# Fitting an antibody to ThiS

How can an antibody grip a patch of strands and loops where oily side chains lie beside charged groups and exposed backbone? That is the problem posed by this site on ThiS, a thiamine biosynthesis protein from Clostridia. Nothing here is measured in a lab: every structure and outcome is a computer prediction.

Target sequence: MITVNGREIDYNTGMTVIDALKAAGESADAMTLVVVDGKLLPCGQPYMEPLADGARIKLLPIISGG

Starting antibody Fv: VH: EVQLVESGGGLVQPGGSLRLSCAASGFTLSDNLISWVRQAPGKGPEWVANIQESVGFIHYVDSVKGRFTISRDNAKNSLYLQMNSLRAEDTAVYYCARFDLMRQALDYWGQGTLVTVSS VL: DIQMTQSPSSLSASVGDRVTVTCRASEFINKNLNWYQQKPGKAPKVLIYAASTLQSGVPSRFSGSGSGTDFTLTISSLQPEDFATYYCQQSKTLRLTFGQGTKLEIK

The predicted pose of the binder on its target:
Amino acid sequence: MITVNGREIDYNTGMTVIDALKAAGESADAMTLVVVDGKLLPCGQPYMEPLADGARIKLLPIISGG
Amino acid sequence: EVQLVESGGGLVQPGGSLRLSCAASGFTLSDNLISWVRQAPGKGPEWVANIQESVGFIHYVDSVKGRFTISRDNAKNSLYLQMNSLRAEDTAVYYCARFDLMRQALDYWGQGTLVTVSS
Amino acid sequence: DIQMTQSPSSLSASVGDRVTVTCRASEFINKNLNWYQQKPGKAPKVLIYAASTLQSGVPSRFSGSGSGTDFTLTISSLQPEDFATYYCQQSKTLRLTFGQGTKLEIK
Repeated sequence: MITVNGREIDYNTGMTVIDALKAAGESADAMTLVVVDGKLLPCGQPYMEPLADGARIKLLPIISGG
Repeated sequence: EVQLVESGGGLVQPGGSLRLSCAASGFTLSDNLISWVRQAPGKGPEWVANIQESVGFIHYVDSVKGRFTISRDNAKNSLYLQMNSLRAEDTAVYYCARFDLMRQALDYWGQGTLVTVSS
Repeated sequence: DIQMTQSPSSLSASVGDRVTVTCRASEFINKNLNWYQQKPGKAPKVLIYAASTLQSGVPSRFSGSGSGTDFTLTISSLQPEDFATYYCQQSKTLRLTFGQGTKLEIK
């Protein structure tokens, strides 16, 4: 089980951050930071490492969407 | 124990420059999201900038873009806020604070350093 | 930017009183709301994060509630050391914004 902003998503072996966001109906643009298990992901490059089961993903907008 | 210490404040004329320092102990500054927050006399706090250098994130409030820049000293676990083209409205106590990514709160603050911009 | 409006701007109360301070956000921020205490000459100190979660070491007489746009800080039995200014702050976005403050005076 993965969480994205608290929303539970089924874990699949090899699932990446991008896969988890898509399954949760979320996306991260250049104005959104991604935190995995309390660590901020590098900016400017896609994070391609597979997630561990139980990973907790948080999206932090830099600015308001509207 | 976690500590943040600001320094470098002082009196400067409008148009002048100052460099503030934020020194950390008890944690690695570059691996943490650090906020610069200022507080004008009698006013509430105002966010100025966020940085986590290890992941290449720096973001400034619009009113200081082009005038303030952040740099660091690799050897000293310190950040610097270079403030140029200072204006009277930049007068404030300047804090550096750690932003906890899981709690989404500023959990440790320095004691602040006063910047006064006056003729 | 998300504007944060606090009410009241100041209040006086006696030791032992129940005190309530409110905060309103200009847009929906879910539970991304923090409360800070600031004493004269000191930096702010976080009391409550995520609207209602008490920071470690903060006395249980402090509590927070609310979601969306309207939030409340409550002190259930006011103590002399609670004399301070209180600020709310949104963290829905990393362009952090604070309320203007509520000054609490203890008689």

Residues marked VH or VL belong to the antibody's heavy or light chain and are numbered sequentially along it; unmarked residues are the target's. Each trial is built on and compared with the template, the best design so far.

## Trial 1

How do arginine in place of VH Leu101 and alanine in place of VL Lys92 affect predicted recognition? The leucine, in CDR-H3, rests against Val35 and Leu40; the lysine, in CDR-L3, grazes Pro61.

Result: Predicted recognition suffers badly, and the template stays. No reliable pose emerges. A charge probably suits this oily patch poorly, though either swap could be responsible.

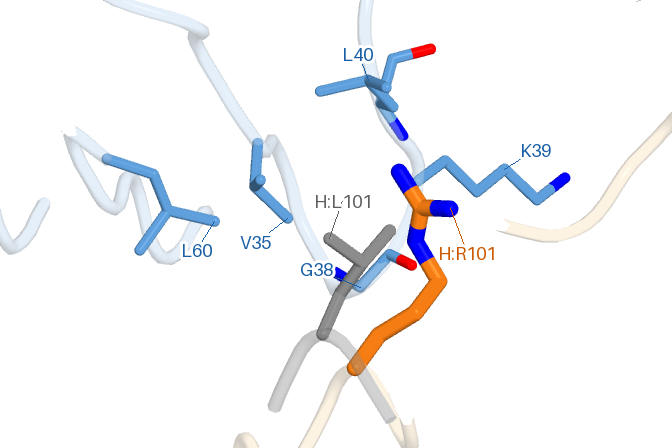
Arginine in place of VH Leu101, overlaid on the earlier pose near Val35 and Leu40, with the old side chain gray, the new orange and target residues blue. These views use one predicted model apiece and draw its polar contacts as dashes; the description keeps to bonds found in a majority of the models.

## Trial 2

If only predicted gains count, do leucine in place of VH Phe57 and isoleucine in place of VL Lys92 qualify? The CDR-H2 phenylalanine lies against Leu33, Cys43 and Ile62, while the lysine skims Pro61.

Result: They don't; predicted binding falls sharply, and both are dropped. The complex cannot be placed with confidence. Leucine may be too small to span the ring's partners.

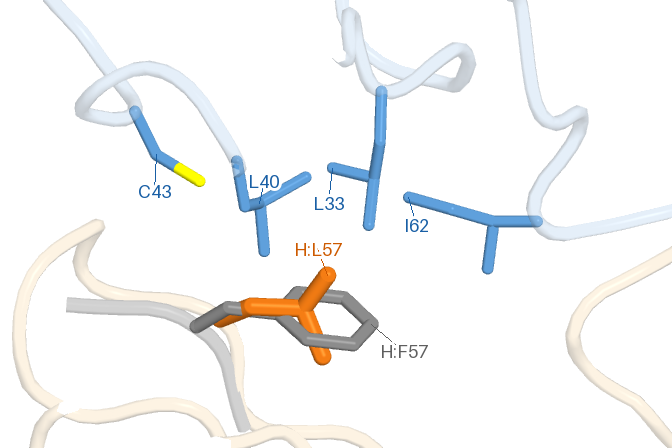
Leucine in place of VH Phe57, overlaid on the earlier pose near Leu33, Cys43 and Ile62.

## Trial 3

Are serine in place of VH Ala105 and aspartate in place of VL Lys92 bad news for binding? The CDR-H3 alanine has no lasting target contact, and the lysine only brushes Pro61.

Result: No, good news: predicted binding rises, and both swaps enter the template. The serine stays clear and the aspartate still brushes Pro61, so contacts don't explain the gain.

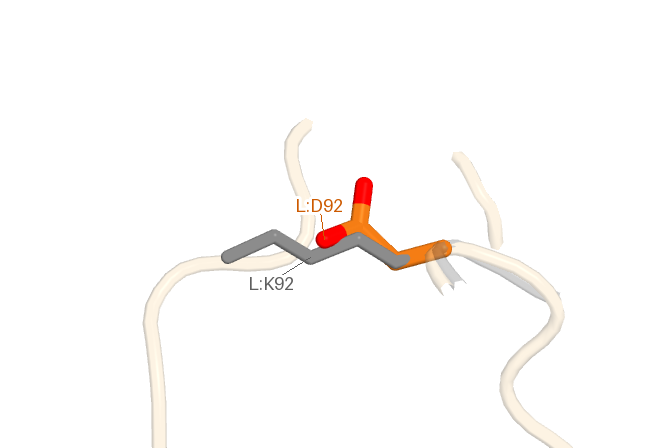
Aspartate in place of VL Lys92, with no target residue close enough to draw.

## Trial 4

Is a variant with valine in place of VH Phe57 and aspartate in place of VH Met102 worse than the template? The ring meets Leu33, Cys43 and Ile62; the CDR-H3 methionine meets Gly38 and Lys58.

Result: Yes, it is predicted to be far worse and is discarded. Aspartate forms a salt bridge with Arg56 and a backbone hydrogen bond to Lys58, and VH Leu101 reaches Gly38. But valine retains only Leu33, and VL Arg95 loses its backbone bond to Ile62. The new charge pair apparently cannot offset those losses.

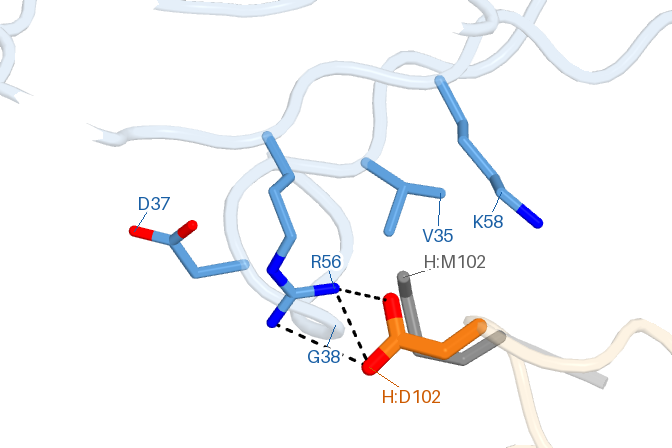
Aspartate in place of VH Met102, near Gly38, Arg56 and Lys58.

## Trial 5

Are valine in place of VL Thr93 and serine in place of VL Arg95 likely to hurt the interaction? In CDR-L3, the threonine contacts Pro61, Ile63 and Ser64; the arginine leans on Ile63 and bonds backbone to backbone with Ile62.

Result: No, they are predicted to help, and both join the template. Valine keeps threonine's partners, and its similar but oilier shape may suit them better. Serine gives up Ile63 but keeps the backbone bond and adds another to Ile62's backbone. VH Met102 slips off Lys58. Neither swap can take sole credit.

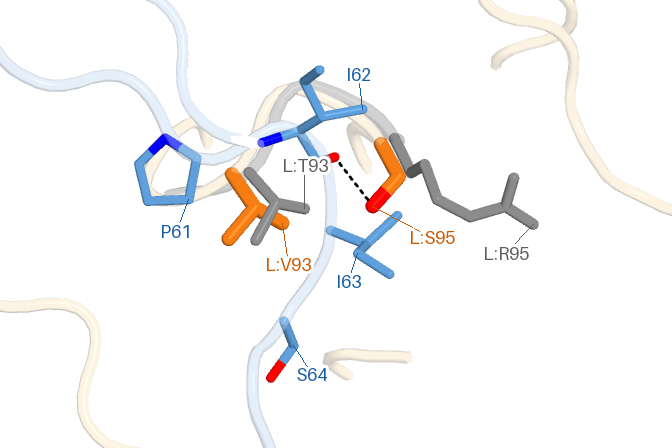
Valine in place of VL Thr93 and serine in place of VL Arg95, beside Pro61 through Ser64.

## Trial 6

Are methionine in place of VH Val55 and serine in place of VH Gly56 expected to enhance or reduce affinity? In CDR-H2, the valine touches Leu40, Leu41 and Pro42 and shares a backbone hydrogen bond with Cys43, which the glycine grazes.

Result: They are expected to reduce it, so the template stands. Neither new residue holds on to the target, although VH Met102 regains Lys58. The loop may need a branched side chain at VH 55, glycine's flexibility at VH 56, or both.

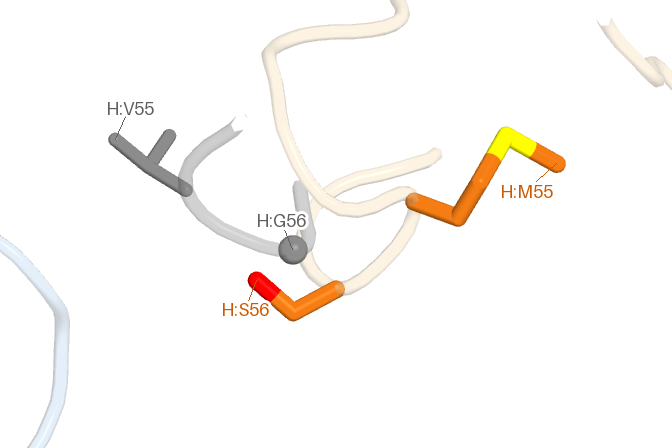
Methionine in place of VH Val55 and serine in place of VH Gly56, with the old binder overlaid on the new pose and no target residue close enough to draw.

## Trial 7

What happens to predicted recognition with isoleucine in place of VH Phe57 and phenylalanine in place of VH His59? Both CDR-H2 residues touch Ile62, and VH Phe57 also covers Leu33 and Cys43.

Result: It suffers, and neither swap is kept. The new phenylalanine meets Ile62 and VH Leu101 picks up Leu40, but isoleucine reaches only Leu33 and Cys43. Every smaller replacement for VH Phe57 has accompanied a decline, suggesting that the ring's reach matters.

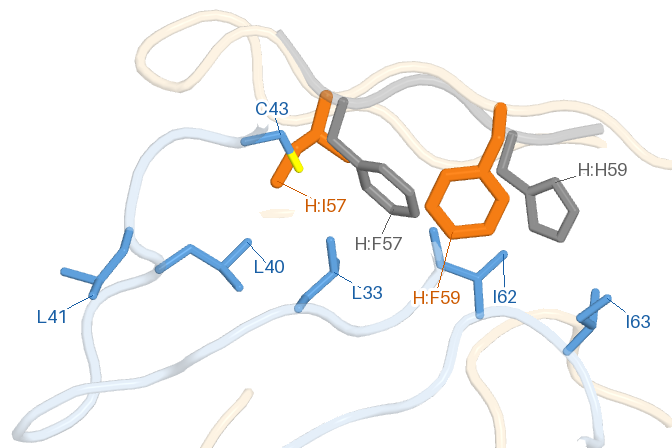
Isoleucine in place of VH Phe57 and phenylalanine in place of VH His59, near Leu33, Cys43 and Ile62.

## Trial 8

Do glutamine in place of VH Met102 and tryptophan in place of VL Val93 qualify as a predicted improvement? The methionine touches Gly38 and hydrogen-bonds through its backbone to Lys58; the valine sits against Pro61, Ile63 and Ser64.

Result: They don't; predicted binding goes down, and the template remains. Both residues preserve the old contacts, and tryptophan adds Gly65. The contacts leave the loss unexplained: touching more target need not mean fitting better.

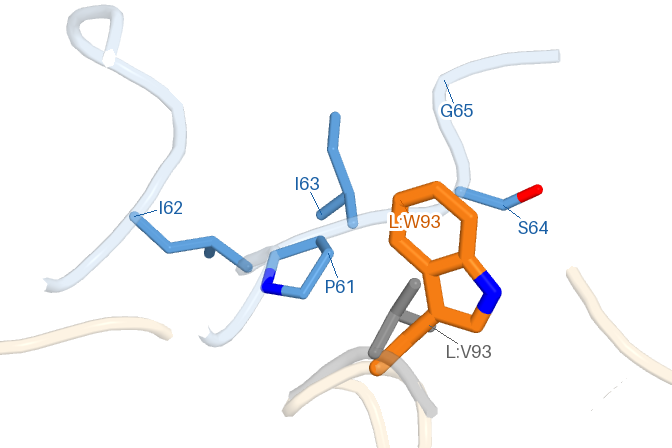
Tryptophan in place of VL Val93, alongside Pro61 through Gly65.

## Trial 9

Do glutamate in place of VH Val55 and glycine in place of VL Leu94 spell trouble? The valine lies along Leu40 through Cys43. The CDR-L3 leucine nestles against Leu33 and Leu60, its backbone bonded to those of Pro61 and Ile62.

Result: Yes, predicted binding suffers heavily, and both are rejected. No trustworthy pose remains. Glutamate brings charge to an oily surface, while glycine removes a hydrophobic anchor and may loosen the paired backbone; either could be costly.

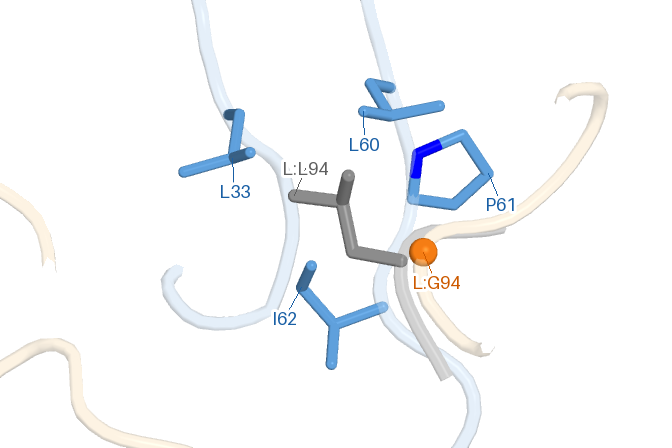
Glycine in place of VL Leu94, near Leu33, Leu60, Pro61 and Ile62.

## Trial 10

Does the design fare worse with tryptophan in place of VL Val93 and tyrosine in place of VL Ser95? The valine contacts Pro61, Ile63 and Ser64; the serine hydrogen-bonds to Ile62's backbone.

Result: Yes, it is predicted to be much worse, and the template holds. Tryptophan keeps valine's partners, but tyrosine loses the bonds and merely skims Ile62 and Ile63. VH Phe57 leaves Cys43, and VL Ile2 leaves Ser64. The bulky rings probably disrupt the backbone pairing.

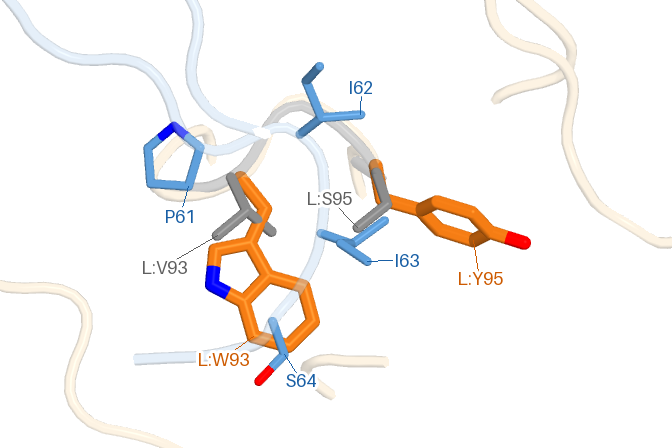
Tryptophan in place of VL Val93 and tyrosine in place of VL Ser95, beside Pro61 through Ser64.

## Trial 11

Would leucine in place of VL Val93 and arginine in place of VL Ser95 harm the interaction? The valine rests on Pro61, Ile63 and Ser64, and the serine bonds to Ile62.

Result: Yes, they likely hurt predicted binding and are set aside. Leucine keeps the same partners. Arginine retains the backbone pairing and touches Ile62 and Ile63, but serine's extra bond goes, as does VL Ile2's contact with Ser64. Compact residues seem to fit this stretch better.

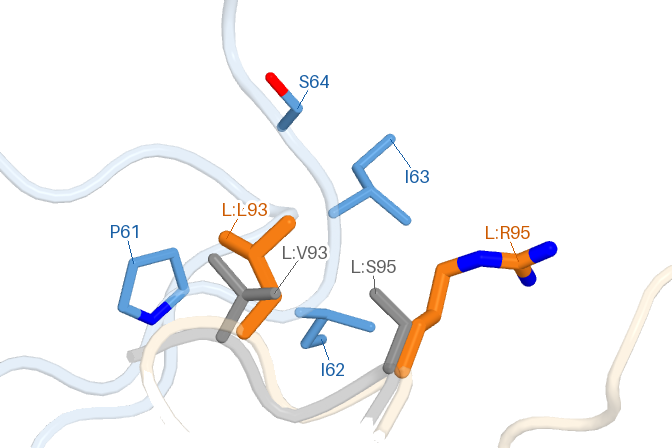
Leucine in place of VL Val93 and arginine in place of VL Ser95, beside Pro61 through Ser64.

## Trial 12

Should isoleucine in place of VH Val55 and alanine in place of VL Ser95 raise or lower predicted affinity? The valine touches Leu40, Leu41 and Pro42 and bonds to Cys43; the serine bonds to Ile62.

Result: They are expected to do neither, so the template is unchanged. Isoleucine, branched like valine, preserves its contacts, and VH Leu101 gains Leu40. Alanine keeps only the backbone pairing, hinting that smallness matters more at VL 95 than the hydroxyl.

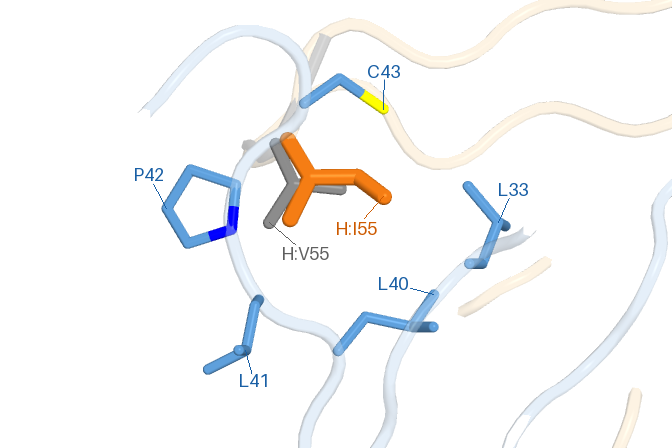
Isoleucine in place of VH Val55, near Leu40 through Cys43.

## Trial 13

How does predicted recognition respond to phenylalanine in place of VH Met102 and arginine in place of VL Ser95? The methionine touches Gly38 and bonds to Lys58; the serine bonds to Ile62's backbone.

Result: It weakens, and neither swap carries forward. Phenylalanine keeps the Lys58 bond but loses Gly38, perhaps because a ring adapts less readily. Arginine again trades serine's extra bond for contact with Ile62 and Ile63, and VH Leu101 gains Leu40. Either swap could account for the decline.

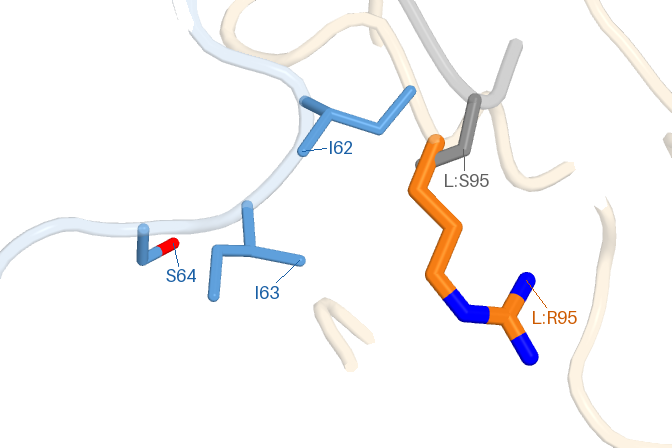
Arginine in place of VL Ser95, near Ile62, Ile63 and Ser64.

## Trial 14

Do histidine in place of VH Gln52 and threonine in place of VH Gln104 earn a place by improving predicted binding? The first glutamine, in CDR-H2, touches Leu40. The second, in CDR-H3, hydrogen-bonds to Lys58 and lies against it and Leu60.

Result: They do; predicted binding goes up, and both enter the template. Histidine keeps Leu40, while threonine only grazes Lys58 and Leu60. VH Met102 now also meets Val35, Arg56 and Lys58, possibly using room left by the shorter threonine. That may outweigh VH Val55 losing Leu41 and its Cys43 bond, and VH Phe57 losing Cys43.

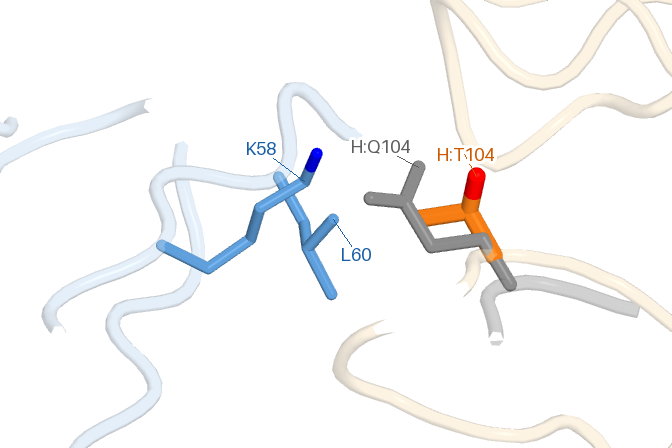
Threonine in place of VH Gln104, near Lys58 and Leu60.

## Trial 15

Are alanine in place of VH Glu53 and serine in place of VL Thr53 unwelcome news for binding? Neither original residue, in CDR-H2 and CDR-L2 respectively, stays in touch with the target.

Result: No, the prediction is neutral, and the template stays. The replacements also remain clear, which probably explains the lack of effect.

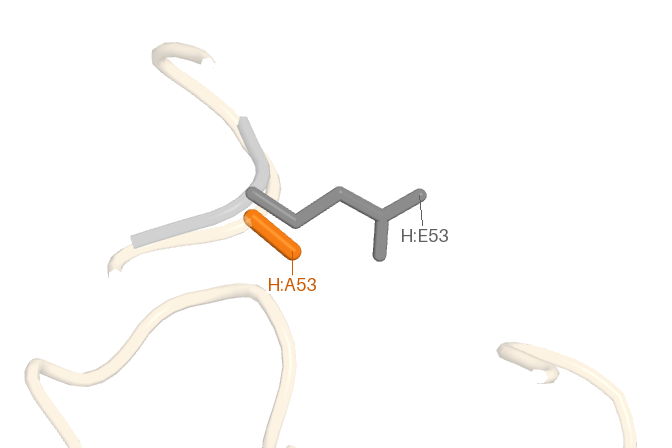
Alanine in place of VH Glu53, with no target residue close enough to draw.

## Trial 16

Does a variant with tyrosine in place of VH Phe99 and methionine in place of VL Val93 fall behind the template? The CDR-H3 phenylalanine brushes Leu60; the valine contacts Pro61, Ile63 and Ser64.

Result: Yes, it is predicted to be worse and is dropped. Both replacements keep those partners, but CDR-L1's VL Glu27 loses its hydrogen bond to Ser64, and VL Ser95 its extra bond to Ile62. The longer methionine may nudge this target loop out of position.

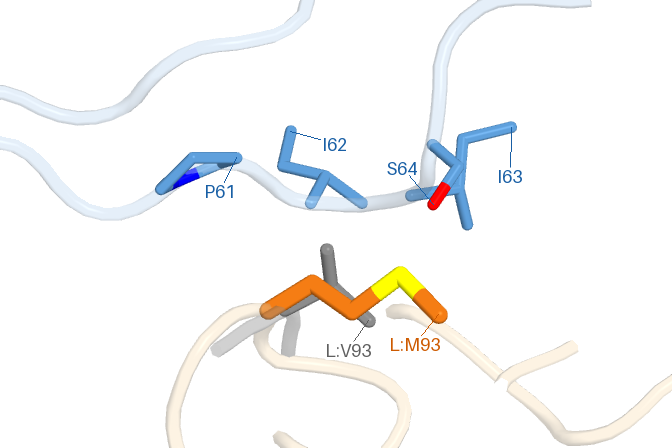
Methionine in place of VL Val93, beside Pro61 through Ser64.

## Trial 17

Might aspartate in place of VL Asn30 and serine in place of VL Thr53 damage the interaction? These CDR-L1 and CDR-L2 residues make no consistent target contact.

Result: No, the predicted interaction stays about the same, and neither is adopted. Both replacements remain off the interface, where small changes seem tolerated.

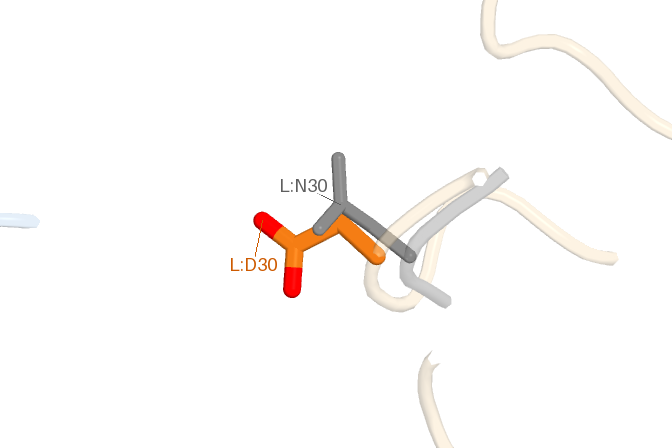
Aspartate in place of VL Asn30, with no target residue close enough to draw.

## What the predictions favor

The best design comes from trial 14 and carries VH His52, VH Thr104, VH Ser105, VL Asp92, VL Val93 and VL Ser95. It is predicted to bind far better than the starting antibody, with moderate confidence in its interface.

Final design: VH: EVQLVESGGGLVQPGGSLRLSCAASGFTLSDNLISWVRQAPGKGPEWVANIHESVGFIHYVDSVKGRFTISRDNAKNSLYLQMNSLRAEDTAVYYCARFDLMRTSLDYWGQGTLVTVSS VL: DIQMTQSPSSLSASVGDRVTVTCRASEFINKNLNWYQQKPGKAPKVLIYAASTLQSGVPSRFSGSGSGTDFTLTISSLQPEDFATYYCQQSDVLSLTFGQGTKLEIK

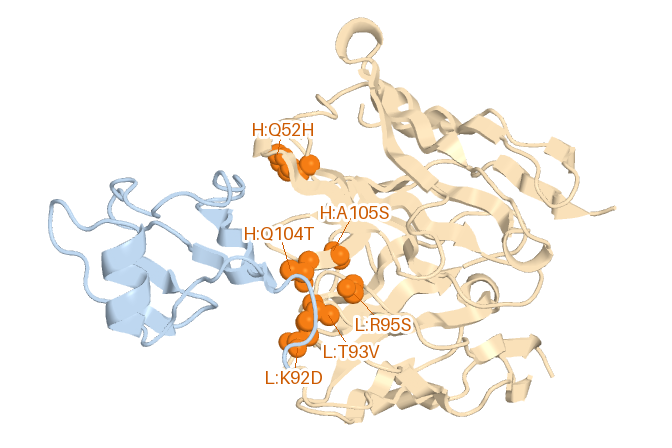
The final complex, with the target pale blue, the binder pale orange and side chains that differ from the start as orange spheres.

Because the swaps come in pairs, preferences at single positions are inferences. In the light chain, the predictions favor a compact CDR-L3 paired with the backbone of Pro61 and Ile62. That means valine at VL 93, leucine at VL 94 against Leu33, Leu60 and Ile62, and a small residue such as serine at VL 95. Nearby, VL Glu27 hydrogen-bonds to Ser64.

In the heavy chain, they favor an aromatic ring at VH 57 spanning Leu33 and Ile62, supported by VH His59. Leu40 takes VH His52 and a branched hydrophobic residue at VH 55, followed by glycine. VH Leu101 covers Val35, and flexible VH Met102 lies across Val35, Gly38, Arg56 and Lys58, with a short side chain at VH 104.

The predictions argue against charge at VH 55 or VH 101, shrinking VH 57 or VL 94, and bulk at VL 93 or VL 95. They favor snug hydrophobic contact and intact CDR-L3 backbone pairing over a salt bridge or extra reach gained at their expense.